# Substitutions in a minibinder against the Bro-N domain of HI_1418

The starting design is an 89-residue minibinder that lays its first and third helices, and a loop, against a mostly helical face of the Bro-N domain of HI_1418, an uncharacterized Haemophilus influenzae protein.

Target sequence: KNQIQFSTFNFKDLPVRVILDPKGEFWFCGTDVCHILGYTNSRKALQDHCKQGGVTKRYTPTKSADQEMTFINEPNLYRLIIKSRKPEAEPFEAWVFEEVLPQIRKTG

Starting binder: AKRAVRIAKRMASRQKKLFSEVEDDPEMIRLFSKIEKLLDKYEAAFAGVGEDDGDDSPEIDKFLDLFSDLMNKFNKLYDKLMKERRAAQ

Here is the predicted structure of the unmutated complex.
């Protein structure tokens, strides 16, 4: 199928929204990642640490309405993880590689 | 800076397990070798720096760009090769 697949994973009860696009690329909700990694201003963190070629915006369901949310590709996810100085960055990194990516690869 | 390389090495160690499944592919050999050489280079370059020292330097930004791009290329090629092998069965 050439459809966008939307999934939500939970890191310690914190959601991480993930999209698998029709080209087979994975995109991660930038604000969800920034929240976990301790970036208090997600817009600034995404601007400072991400490459804009790996940043896209998509309308995403929320509790109240569809909202435009920023999504980042795998390289940008790695950049945010590595630059984070929060202790949670290390267990989050492990979780992504040991739970999220294998789950997505198994279903793809 | 040392922390950044340490985290990147953990990421790459997981890719080493994936590499064992495709270690006969010449392009995969080349990509994984580049990842290992990049990690060795920057581990040496940051050996005299504290765990978080220099995190806002051009050197760490260059490391992040190179490492992230190589990891992405590795993962995409791995997925392509595994899809091809599944289709050939």
């Amino acid at each position: 199928k050439n459809q966008i697949q939307f999934s939500t994973f939970n890191f310690k009860d914190l959601p991480v929204r993930v999209i698998l696009d029709p080209k087979g690329e994975f995109w991660f909700c930038g604000t969800d990642v920034c929240h976990i990694l301790g970036y208090t201003n997600s817009r600034k963190a995404l601007q400072d640490h991400c490459k804009q070629g790996g940043v896209t915006k998509r309308y995403t369901p929320t509790k109240s309405a569809d909202q435009e949310m920023t999504f980042i590709n795998e390289p940008n996810l790695y950049r945010l993880i590595i630059k984070s100085r929060k202790p949670e960055a290390e267990p989050f990194e492990a979780w992504v590689f040991e739970e999220v990516l294998p789950q997505i690869r198994k279903t793809g | 800076a040392k922390r950044a390389v340490r985290i990147a090495k953990r990421m790459a160690s997981r890719q080493k397990k994936l590499f064992s499944e495709v270690e006969d592919d010449p392009e995969m050999i080349r990509l994984f070798s580049k990842i290992e050489k990049l990690l060795d280079k920057y581990e040496a370059a940051f050996a005299g720096v504290g765990e978080d020292d220099g995190d806002d330097s051009p050197e760490i930004d260059k490391f992040l760009d190179l490492f992230s791009d190589l990891m992405n290329k590795f993962n995409k090629l791995y997925d392509k090769l595994m899809k091809e092998r599944r289709a050939a069965q």

Nothing here is measured: structures and binding effects alike are computed predictions.

On helix 1, binder Met11 rests against target Ile81, Ile82 and Phe97, while nearby arginines pair with target Glu90, Glu93 and Glu98. Helix 3 brings binder Leu64 and Phe67 to target Ile82, and loop residue Asp55 pairs with target Arg85. All substitutions below are in the binder.

Step 1. Met11Tyr replaces the methionine in that hydrophobic patch, and Lys76Tyr a lysine paired with target Glu25. If both go ahead, the starting design is predicted to remain by far the better binder. The pose shifts, Tyr11 keeps only target Phe97, and the Glu25 salt bridge disappears. The rigid ring probably fits poorly where methionine could flex, though either substitution may contribute.

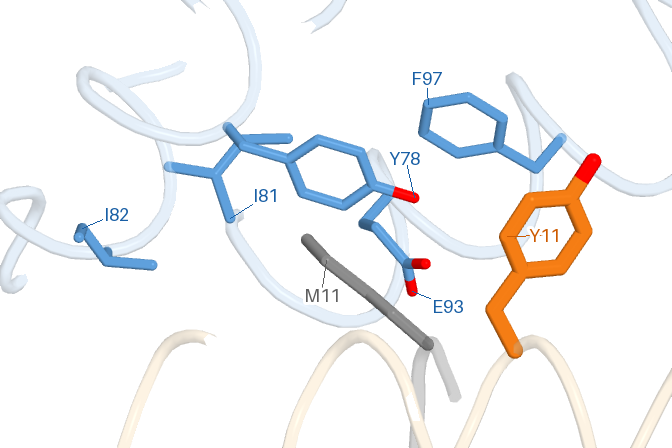
Met11Tyr, with the old side chain gray, the new one orange, and target Tyr78, Ile81, Ile82, Glu93 and Phe97 blue. The close-ups each come from a single predicted structure, whose polar contacts are dashed; the text counts only contacts that most of the models share.

Step 2. Arg10Ser and Arg14Lys replace arginines bridging to target Glu90, Glu93 and Glu98; Ser68Val replaces a serine against target Pro75 and Arg79. The predicted call is far better, and all three carry forward. Ser10 hydrogen-bonds to target Glu93, Lys14 pairs with it, and Val68 keeps serine's neighbours. Less crowding on helix 1 and a more hydrophobic contact with the proline could both help.

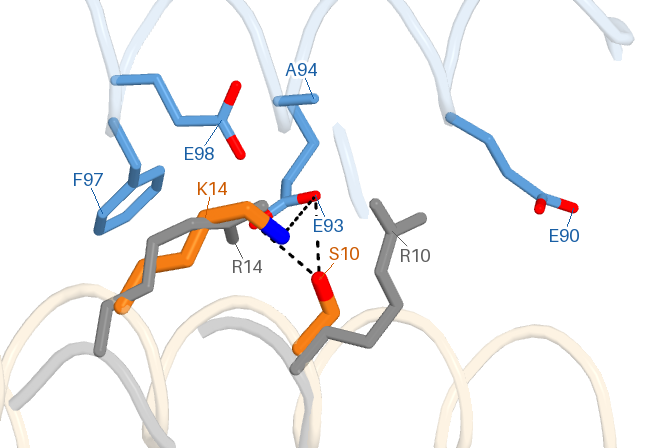
Arg14Lys and Arg10Ser with target Glu90, Glu93, Phe97 and Glu98.

Step 3. Ile60Gln, Asn75His and Arg86Ser alter residues that respectively graze target Lys83, hydrogen-bond to target Tyr78 and bond to the target's Gly108 backbone. They leave the predicted hold looser than in the best design so far. His75 leans on target Arg105, but both hydrogen bonds vanish, which may explain the loss.

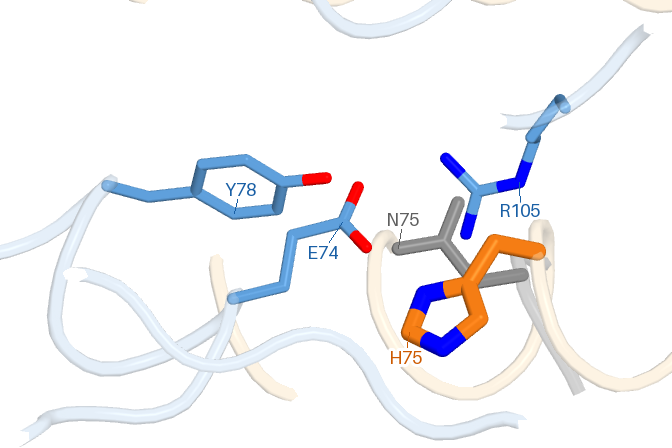
Asn75His with target Glu74, Tyr78 and Arg105.

Step 4. Arg3Gln and Asp52Trp change residues touching target Arg85, the aspartate only lightly. Introduced into the best design so far, they produce a predicted loss in binding. Gln3 hydrogen-bonds to the target backbone at Ser84 and Lys86, while Trp52 finds no stable partner. Lost positive charge near target Glu90, or an unused bulky ring, may be responsible.

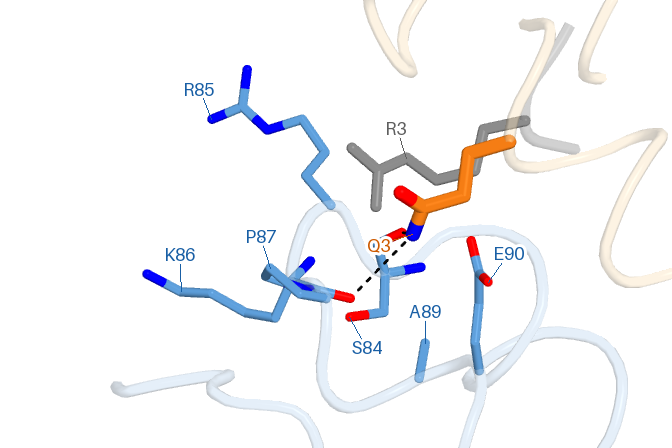
Arg3Gln with target Ser84, Arg85, Lys86 and Glu90.

Step 5. Ala4Phe enlarges a residue just reaching target Ile82, and Ser10Arg replaces the serine bonded to target Glu93. For predicted binding, the pair is very harmful. The pose shifts, Phe4 lies against target Tyr78, Ile82, Glu93 and Phe97, and binder Met11 loses much of its packing. The new ring seems to compete for methionine's site.

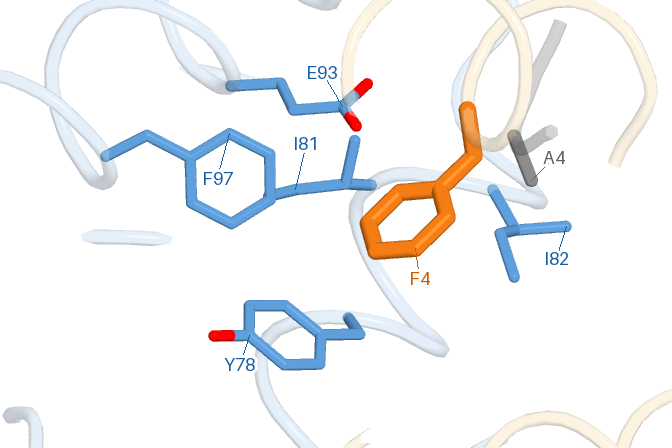
Ala4Phe, with the old binder superposed on the new pose, beside target Tyr78, Ile82 and Phe97.

Step 6. Arg3Glu reverses a charge beside target Arg85, and Arg86Gln replaces the partner of the target's Gly108 backbone. With both present, the hold is expected to loosen. Neither new residue keeps a lasting contact, and Glu3 is plausibly repelled by target Glu90.

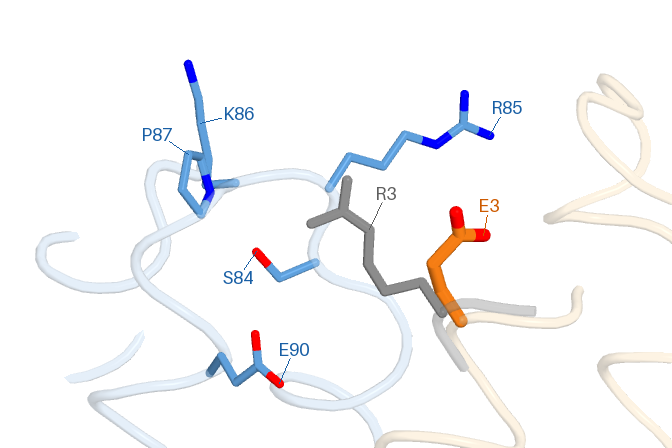
Arg3Glu with target Arg85, Lys86 and Glu90.

Step 7. Arg6His alters a partner of target Glu90, and Leu64Met a residue against target Arg79, Ile82 and Lys83. If they go ahead, they are predicted to match the best design so far, which stays. Met64 keeps leucine's contacts. His6 loses the salt bridge, but binder Arg3 takes it up, perhaps compensating.

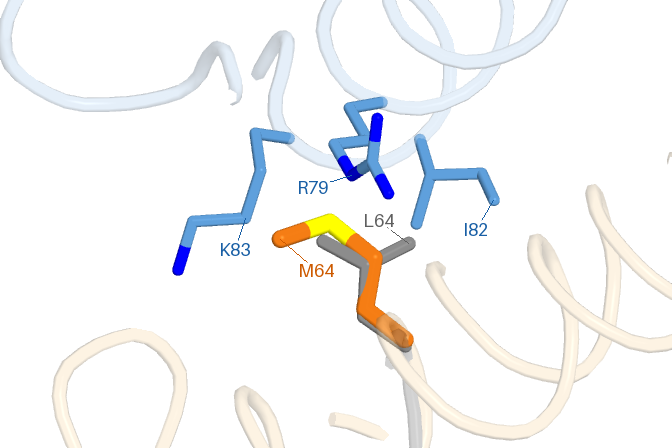
Leu64Met with target Arg79, Ile82 and Lys83.

Step 8. Ala4Gly and Asp52Phe change residues that brush target Ile82 and Arg85, respectively. The computed verdict is slightly better, and both are kept. Phe52 lies against target Arg85, and binder Arg3 gains backbone hydrogen bonds and a salt bridge to target Glu90. Aromatic rings suit arginine's flat face, but the small gain cannot be assigned to either substitution.

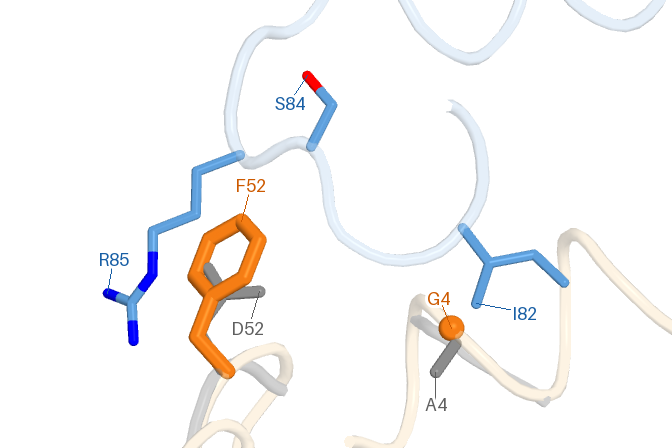
Asp52Phe and Ala4Gly with target Ile82, Ser84 and Arg85.

Step 9. Gly4Ala restores a methyl near target Ile82, and Asp61Glu lengthens an acid paired with target Lys83. They leave the modelled hold about as it was and are dropped. Glu61 keeps the salt bridge, presumably because lysine can accommodate either length.

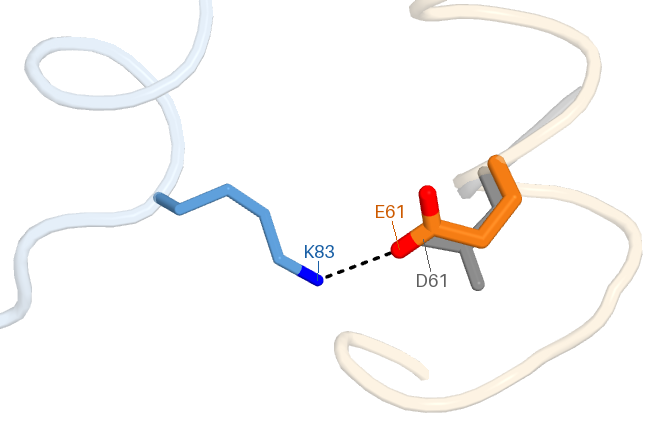
Asp61Glu with target Lys83.

Step 10. Gln15Tyr changes a neighbour of target Phe97, while Leu64Gln and Phe67Leu replace residues covering target Ile82. Together they produce a large predicted loss in binding. Tyr15 and Gln64 hydrogen-bond to target Tyr78 and Lys83, respectively, but Leu67 falls out of contact. Thinner hydrophobic cover over target Ile82 is a likely cause.

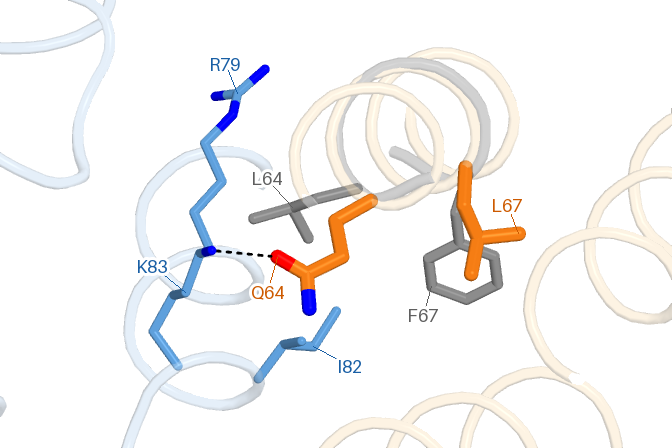
Leu64Gln and Phe67Leu with target Arg79, Ile82 and Lys83.

Step 11. Asp55Leu removes an acid paired with target Arg85, and Ile60Phe enlarges a residue skimming target Lys83. For predicted binding this is beneficial, and both carry forward. Leu55 retains the backbone hydrogen bond to target Lys83 and lies along that residue and Arg85, Phe60 meets target Ile82 and Lys83, and binder Asp56 now pairs with both basic residues. The design apparently gains packing without sacrificing charge pairing.

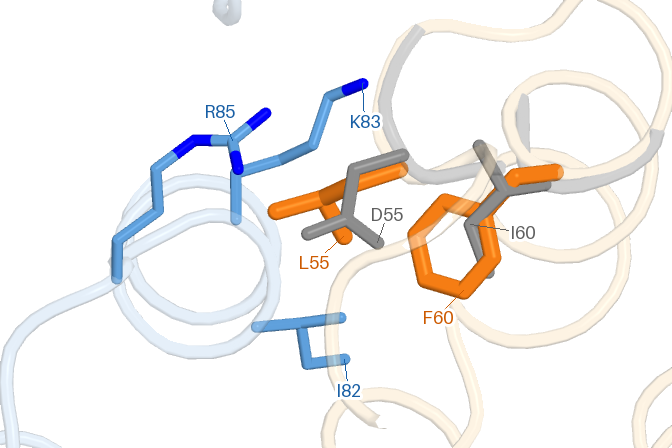
Asp55Leu and Ile60Phe with target Ile82, Lys83 and Arg85.

Step 12. Phe52Ile removes the ring on target Arg85, and Phe60Asp the ring on target Ile82 and Lys83. With both present, the hold is expected to stay much the same, and neither is adopted. Ile52 hardly reaches the target and Asp60 has no persistent contact, so neither ring appears essential.

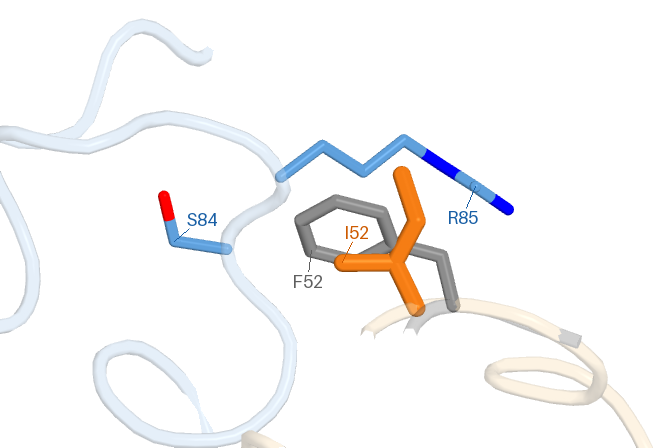
Phe52Ile with target Ser84 and Arg85.

Step 13. Phe52Asn again replaces the ring on target Arg85, while Met82Ile changes a binder residue without a regular target partner. If both go ahead, the best design so far is predicted to be matched, so it stays. Asn52 touches target Arg85 and bonds to its backbone, possibly standing in for the ring; binder Ile82 remains out of contact.

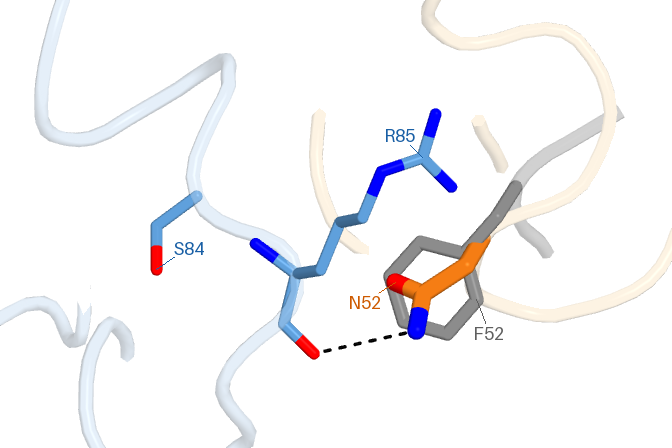
Phe52Asn with target Ser84 and Arg85.

Step 14. Leu18Met changes a residue against target Pro102, and Phe52Asp the one against target Arg85. The predicted call is no real difference, and neither is kept. Met18 also reaches target Leu101 and Arg105, and Asp52 makes a backbone hydrogen bond to target Arg85. Binder Arg3 loses its bonds to the target backbone, perhaps offsetting these gains.

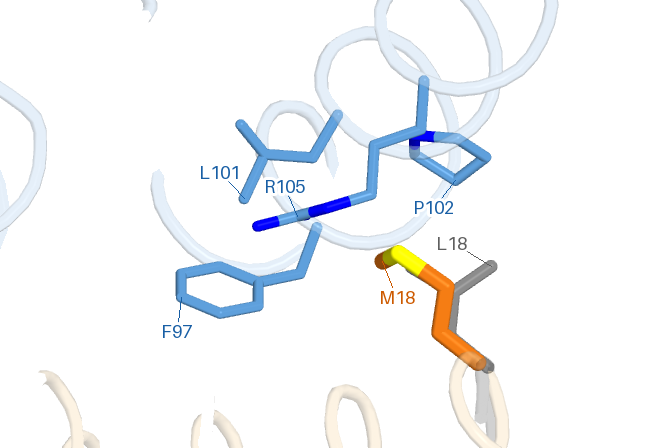
Leu18Met with target Leu101, Pro102 and Arg105.

Step 15. Leu55Glu replaces the leucine along target Lys83 and Arg85, and Asn75Ile the asparagine hydrogen-bonded to target Glu74 and Tyr78. They leave the predicted hold looser. Glu55 trades packing for a salt bridge to target Arg85, while Ile75 touches asparagine's partners but cannot bond to them. Either exchange could account for the loss.

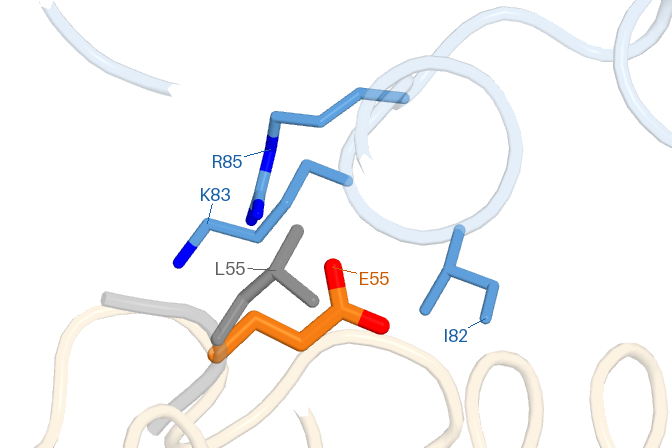
Leu55Glu with target Ile82, Lys83 and Arg85.

Step 16. Asp61Glu extends a partner of target Lys83, and Val68Thr puts a hydroxyl beside target Pro75 and Arg79. Introduced into the best design so far, they produce no net predicted change and are set aside. Both keep their contacts, with Thr68 adding a hydrogen bond to target Arg79. Its valine-like shape probably explains the tolerance.

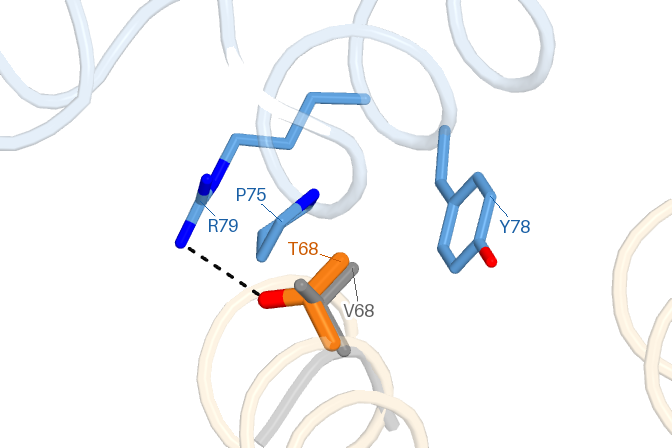
Val68Thr with target Pro75, Tyr78 and Arg79.

Step 17. Phe52Thr removes the ring against target Arg85, and Arg86Gln changes an arginine that by now lacks a stable contact. For predicted binding the pair is inconsequential, and it is not retained. Thr52 makes a backbone hydrogen bond to target Arg85, and Gln86 stays free, suggesting there was little to lose.

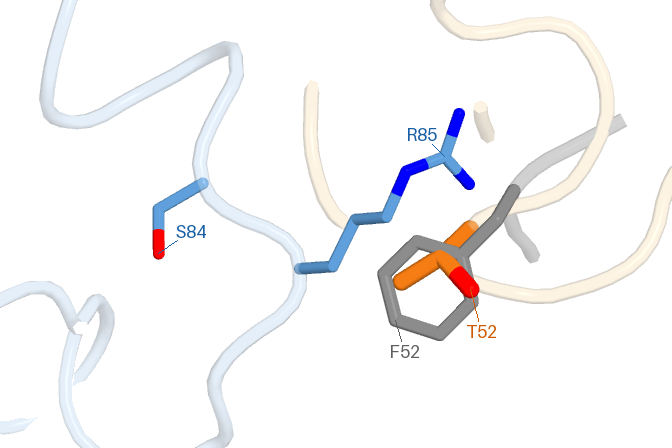
Phe52Thr with target Ser84 and Arg85.

Step 18. Phe19Tyr and Phe52Asp alter the rings against target Arg105 and Arg85, respectively. Provided both are present, the hold is expected to stay level, so neither carries forward. Tyr19 hydrogen-bonds to target Arg105, and Asp52 bonds through its backbone to target Arg85, apparently an even exchange.

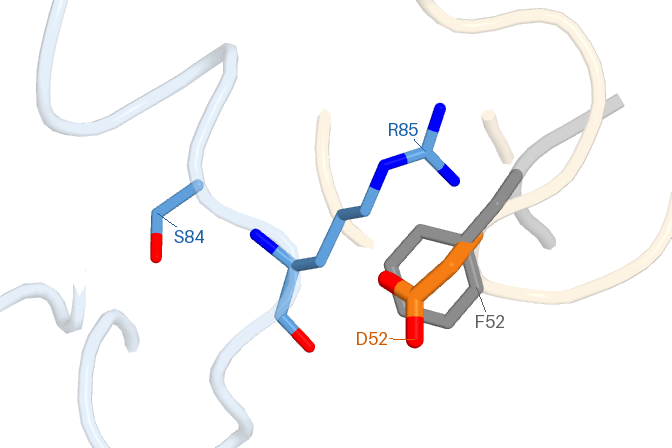
Phe52Asp with target Ser84 and Arg85.

The best design overall comes from step 11 and carries Ala4Gly, Arg10Ser, Arg14Lys, Asp52Phe, Asp55Leu, Ile60Phe and Ser68Val. It is predicted to bind far better than the start, with a confidently modelled interface.

Final binder: AKRGVRIAKSMASKQKKLFSEVEDDPEMIRLFSKIEKLLDKYEAAFAGVGEFDGLDSPEFDKFLDLFVDLMNKFNKLYDKLMKERRAAQ

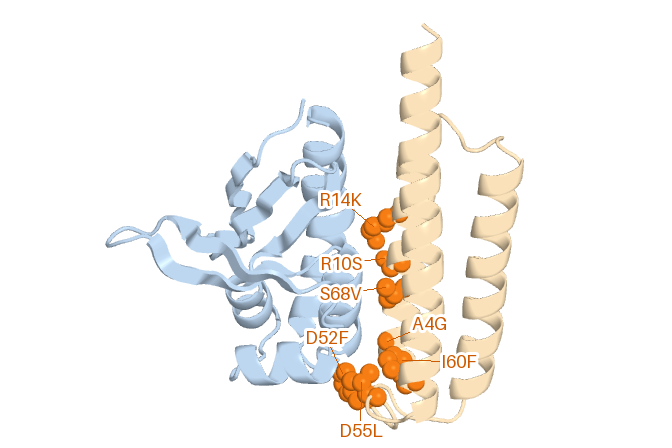
The final complex, with the target pale blue, the binder pale orange and side chains that differ from the start as orange spheres.

Against this target, the predictions favor a hydrophobic centre: flexible binder Met11 on target Tyr78, Ile81, Ile82 and Phe97, with leucine or methionine at binder position 64 and phenylalanine at 67. Facing the target's glutamates, they favor binder Arg3, Ser10 and Lys14, with glycine or alanine at position 4. Beside target Lys83 and Arg85, they favor binder Leu55 with acids at 56 and 61. Valine or threonine suits binder position 68, and asparagine at 75 supplies hydrogen bonds to target Glu74 and Tyr78. Binder position 52 accepts many side chains, and the ring at 60 seems dispensable.

The predictions argue against large rings at binder positions 4 and 11, losing the positive charge at 3, replacing Asn75, or thinning the hydrophobic cover at 64 and 67. Because every step combines substitutions, these preferences for individual positions remain inferences.